# Reading a minibinder interface on a bacterial M28 peptidase domain

The target, a bacterial Peptidase M28 domain-containing protein, has this sequence: MPEFGLERIRQHLENLVGERNPFTRPEHLKKTAQYLYNQFEIMGLEVTQETVEYEGTQSLNILGQTPGDPGANGLFVLAAHYDSVPDTPGADDNASAVTALLEIAHDLRQTSLLKPLIFSAFTLEEYGFIGAKHFIDRDPKRKNQISGMISLEMVGFINTTPGSQSYPSYVDSSQYPDTGDFIAVVGNEPSAGLAQVLAEGMAHSIPSLKVETLVVPGQGENFTEVRLSDHSPFWDAGIPAVMVTDTAFFRNPNYHQPSDTLETLDLEFIRDNARAVAGFLKKFLNHTG

The starting design, an 83-residue minibinder, is: NAKNLLIDYMLKMLRIMQRVLNKYSGNKKDYKKVRKAAKVYWENMRKMRELVQESSSESEEEIEKRLKKIYEEFKEQIEEIFK

Two binder helices meet a site made largely of target loops. Helix 1 lies along the target's Phe249, Phe250, Thr224 and Glu225. Helix 2 runs from the target's Tyr54 and Glu55, past Tyr127, to Pro86, Asp87 and His256. However believable they look, all structures and binding effects here are predicted, not measured.

## 1. K3L and R46N

Q: What happens with K3L in helix 1 and R46N in helix 2?

A: The pair is computed to be strongly unfavorable. In the starting design, binder Lys3 hydrogen-bonds to the target's Ser164 backbone, while binder Arg46 bonds to the backbones of Pro86 and His256 and forms a salt bridge with Asp87. The variant cannot be placed reliably, and neither mutation can be blamed separately.

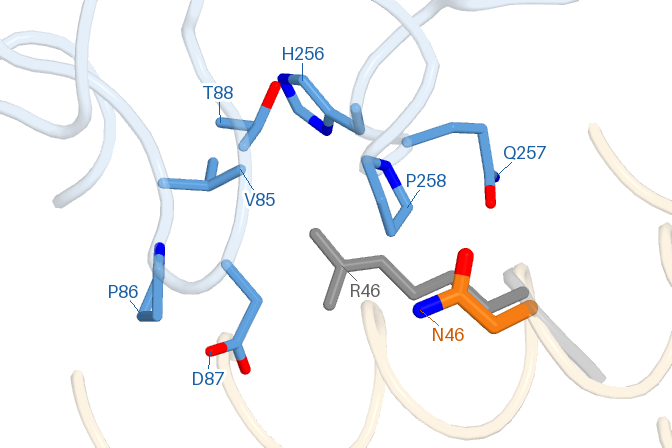
R46N overlaid on the earlier pose near target Pro86, Asp87 and His256, with the old side chain gray, the new one orange and target residues blue. Dashes in these pictures mark polar contacts in a single prediction; some don't hold up in repeat predictions, and the text doesn't count them.

## 2. I7P and R46F

Q: How does I7P in helix 1 fare alongside R46F?

A: This step is computed to be very unfavorable. Binder Ile7 rests against the target's Phe249 and Phe250, whereas proline only grazes Phe249 and may distort the helix. Binder Phe46 lies against Asp87 and Pro258 without arginine's polar bonds. Either loss could matter.

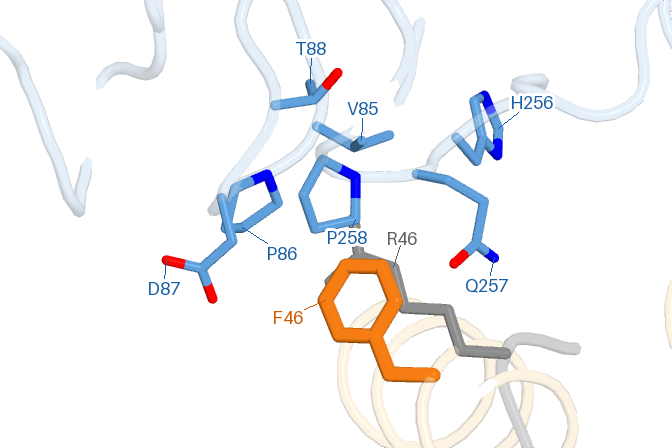
R46F beside target Asp87, His256 and Pro258.

## 3. W42I

Q: What does W42I do in helix 2?

A: Its effect is computed to be highly unfavorable. Binder Trp42 spans the target's Val85, Pro86, Glu126 and Tyr127, and with isoleucine no dependable pose emerges. A small, branched side chain probably cannot cover the same surface as the broad indole ring.

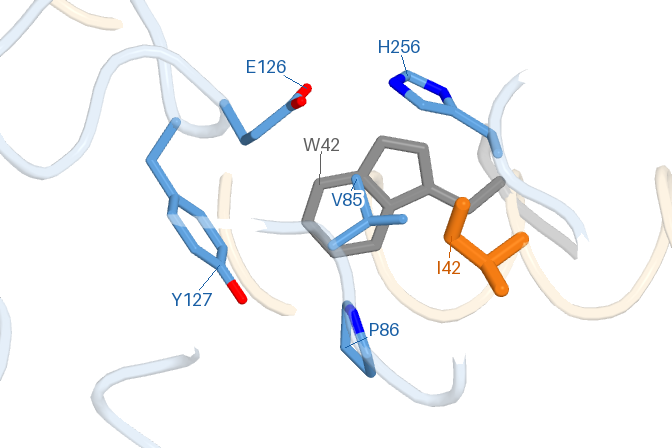
W42I among target Val85, Pro86, Glu126 and Tyr127.

## 4. R46Y

Q: What follows from R46Y by itself?

A: The swap is computed to be strongly unfavorable. Binder Tyr46 leans on the target's Gln257, and the bonds to Pro86, His256 and Asp87 are gone. This lone mutation suggests that the pocket favors arginine's positive charge and multiple hydrogen-bond donors.

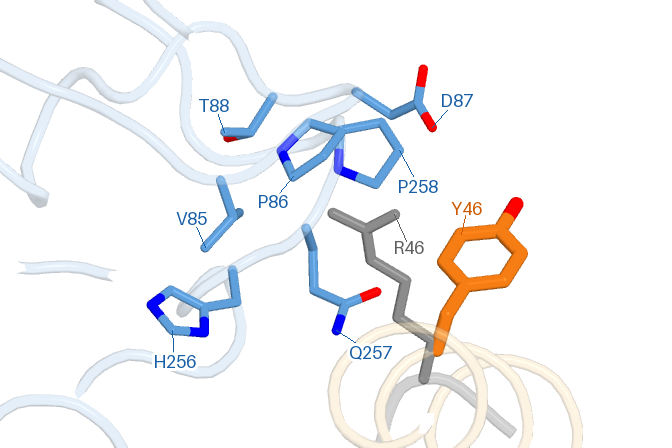
R46Y near target Pro86, Asp87, His256 and Gln257.

## 5. W42I and R49V

Q: What if W42I is joined by R49V, two turns along helix 2?

A: Together they are computed to be highly unfavorable, with no reliable pose. Binder Arg49 originally hydrogen-bonds to the target's Pro253 backbone and lies against Pro253 and Gln257. Since W42I alone has a similar outcome, this step says little about valine.

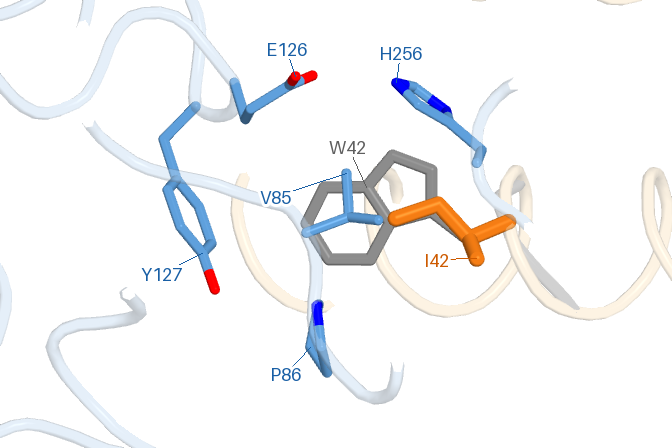
W42I overlaid on the earlier pose, with target Val85, Pro86, Glu126 and Tyr127.

## 6. W42R

Q: How does arginine do at position 42, as W42R?

A: It is computed to be very unfavorable. Binder Arg42 reaches the target's Val85 and Pro86 but misses Glu126 and Tyr127, and helix 1 loses contacts with Ser164, Pro168 and Glu225. Length, it seems, is no substitute for a wide aromatic face.

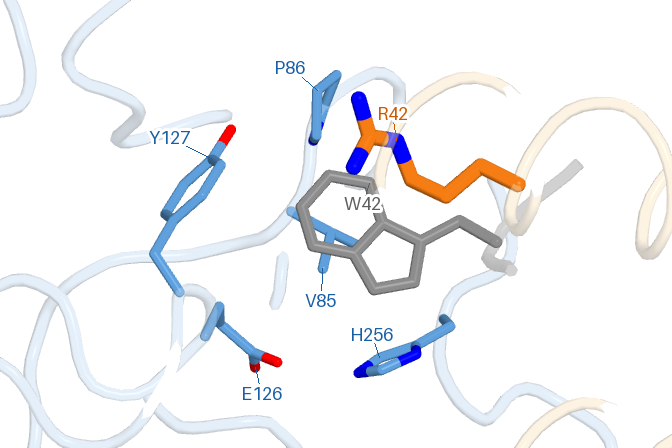
W42R with target Val85, Pro86, Glu126 and Tyr127.

## 7. I7Y

Q: What comes of I7Y in helix 1?

A: The mutation is computed to be strongly unfavorable. Binder Tyr7 keeps the target's Phe249 but loses Phe250. Binder Lys3, Leu11 and Leu14 each lose a contact too, despite small gains on helix 2. The bulkier ring may shift helix 1 from its seat.

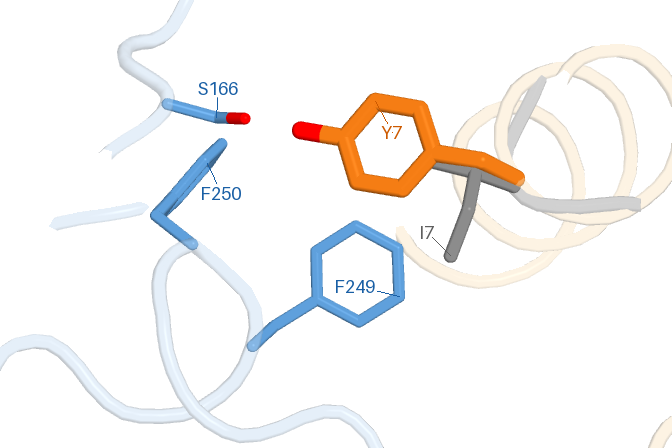
I7Y near target Ser166, Phe249 and Phe250, with the old binder overlaid on the new pose.

## 8. R35S

Q: How does the design respond to R35S in helix 2?

A: The result is computed to be highly unfavorable. Binder Arg35 stretches across the target's Phe23, Tyr54, Glu55 and Tyr127, while serine touches only Tyr127. This aromatic and acidic patch probably needs a long side chain.

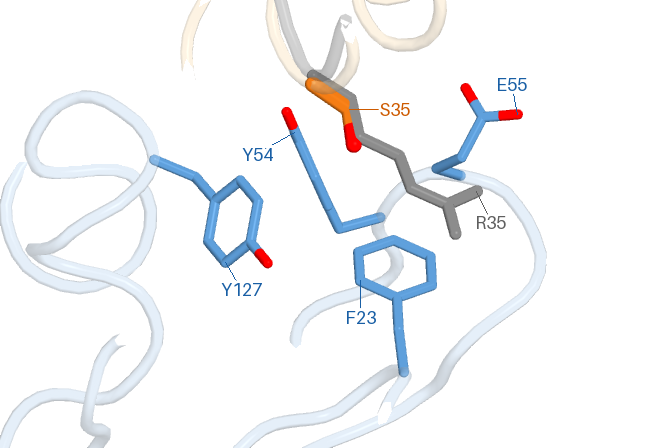
R35S facing target Phe23, Tyr54, Glu55 and Tyr127.

## 9. Q18G

Q: What is the effect of Q18G in helix 1?

A: It is computed to be favorable, and the variant becomes the running best. Binder Gln18 presses on the target's Thr224, whereas glycine just brushes Thr224 and Leu228. Binder Arg35 gains a salt bridge with Glu55, while Leu11 leaves Phe250. Glycine usually destabilizes helices, but removing bulk here may let the binder settle better.

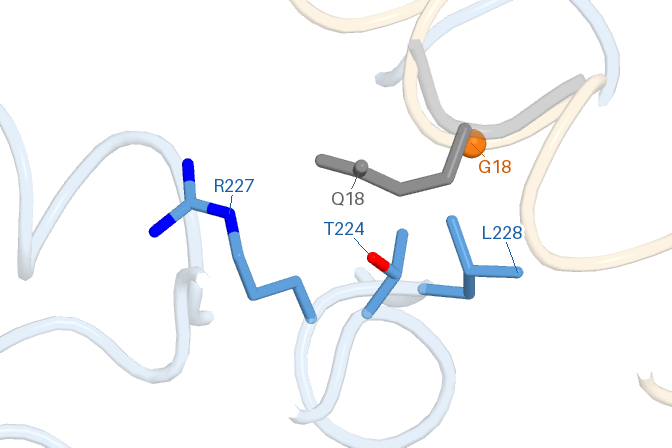
Q18G beside target Thr224, Arg227 and Leu228.

## 10. G26N and Y31T

Q: With Q18G carried forward, what do G26N in the connecting loop and Y31T in helix 2 bring?

A: They are computed to be unfavorable. Binder Asn26 hydrogen-bonds to the target's Lys133, which glycine scarcely reaches. However, binder Thr31 lacks tyrosine's contact with Ile130 and its backbone bond to Tyr54. Binder Ser25 also loses Gly128, and Asn22 its bond to Arg227. Either mutation could be responsible.

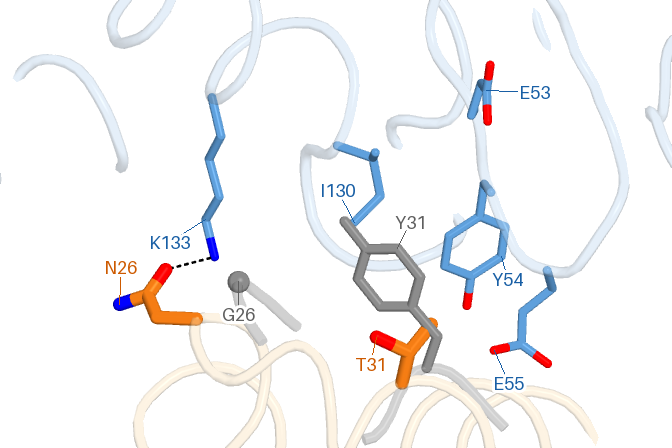
Y31T and G26N with target Tyr54, Glu55, Ile130 and Lys133.

## 11. M45E

Q: Where does M45E, in helix 2, leave the design?

A: It is computed to be about neutral, so the running best stands. Binder Met45 only skims the target's Phe249 and Tyr255. Glutamate rests on Tyr255 and His256 and hydrogen-bonds to the latter. The cost of partly burying a charge may cancel that gain.

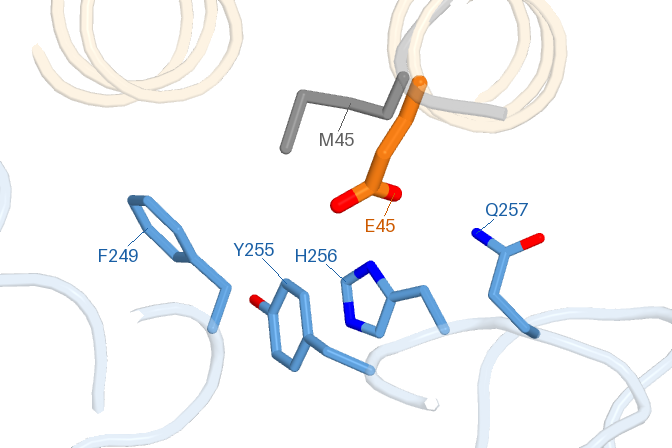
M45E near target Phe249, Tyr255 and His256.

## 12. R46M

Q: What does R46M make of the running best?

A: This mutation is computed to be unfavorable. Binder Met46 lies against the target's Pro258, and several helix 1 contacts rearrange. Methionine is long and flexible, but it cannot replace arginine's salt bridge to Asp87 or its bonds to the target backbone, which likely explains the loss.

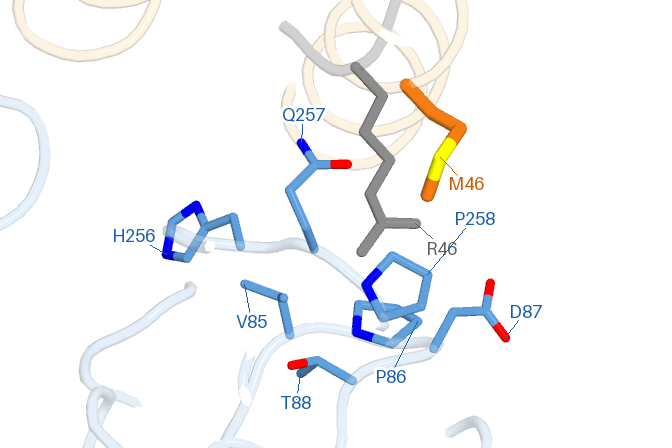
R46M with target Pro86, Asp87, His256 and Pro258.

## 13. R15G and M45L

Q: How do R15G in helix 1 and M45L in helix 2 perform together?

A: The combination is computed to be very unfavorable. Binder Gly15 gives up arginine's salt bridge with the target's Glu225 and hardly reaches Thr224, while binder Leu45 sits against Tyr255. The lost bridge and an extra helical glycine are plausible causes, but neither mutation is tested alone.

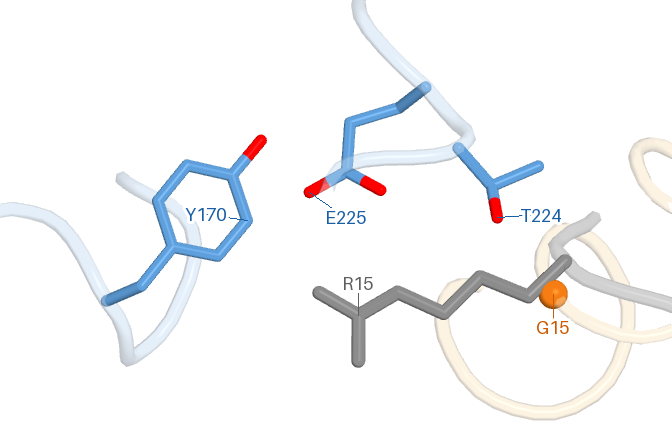
R15G near target Tyr170, Thr224 and Glu225.

## 14. R15Q and R49N

Q: What about R15Q paired with R49N?

A: The pair is computed to be roughly neutral and is not kept. Binder Gln15 trades the salt bridge for a hydrogen bond to the target's Glu225 and adds a backbone bond to Thr224. Binder Asn49 keeps Gln257 but loses Pro253. Both arginines seem replaceable, unless opposing effects cancel.

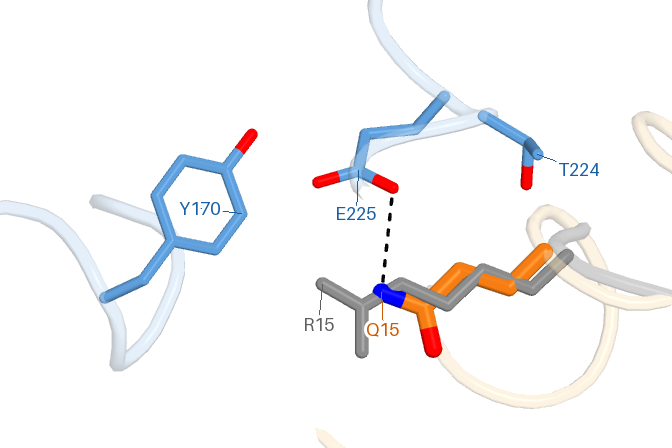
R15Q with target Tyr170, Thr224 and Glu225.

## 15. L14A and R49N

Q: What happens when R49N accompanies L14A in helix 1?

A: This step is computed to be favorable and gives a new running best. Binder Leu14 contacts the target's Glu225, Leu228 and Phe249, but alanine keeps only Phe249. Binder Asn49 again retains just Gln257. Binder Arg15 gains a backbone bond to Thr224 and Arg19 now rests on that residue, while Ser25 loses its bond to Lys133. Less bulk may let helix 1 sit closer, although neither mutation's share is isolated.

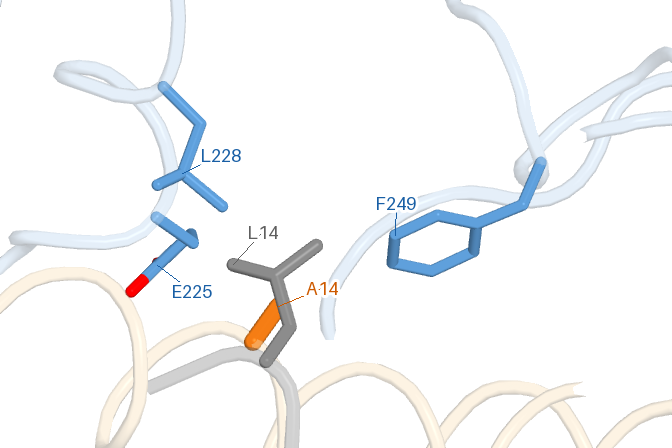
L14A beside target Glu225, Leu228 and Phe249.

## What this target wants

The best design overall carries L14A, Q18G and R49N. It is computed to be favorable relative to the start, with a confidently predicted interface.

Its sequence is: NAKNLLIDYMLKMARIMGRVLNKYSGNKKDYKKVRKAAKVYWENMRKMNELVQESSSESEEEIEKRLKKIYEEFKEQIEEIFK

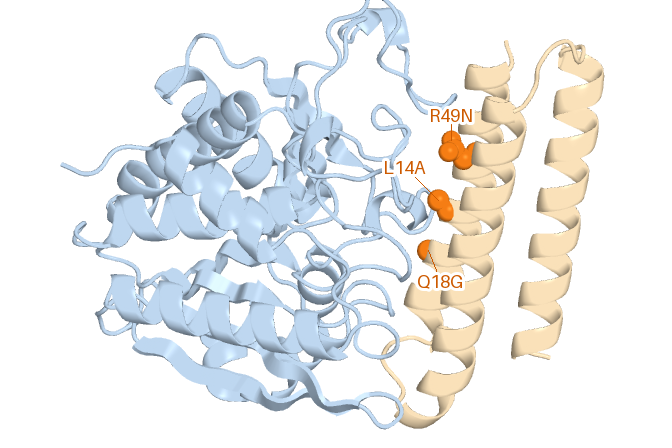
The final complex, with the target pale blue, the binder pale orange and the side chains that differ from the start as orange spheres.

On binder helix 2, the predictions favor three anchors: long Arg35 across the target's Phe23, Tyr54, Glu55 and Tyr127; broad Trp42 over Val85, Pro86, Glu126 and Tyr127; and positively charged Arg46 at Asp87 and the nearby backbone. Binder Tyr31 may be worth keeping, while positions 45 and 49 appear more tolerant.

On helix 1, they favor compact, hydrophobic Ile7 against the target's Phe249 and Phe250, and probably a polar side chain at 15 that reaches Glu225. Glycine is preferred to glutamine at 18, and alanine fits at 14, at least alongside Asn49.

The predictions argue against shortening Arg35, replacing the ring of Trp42, removing the charge of Arg46 or crowding position 7. They also show that an added hydrogen bond need not improve a design.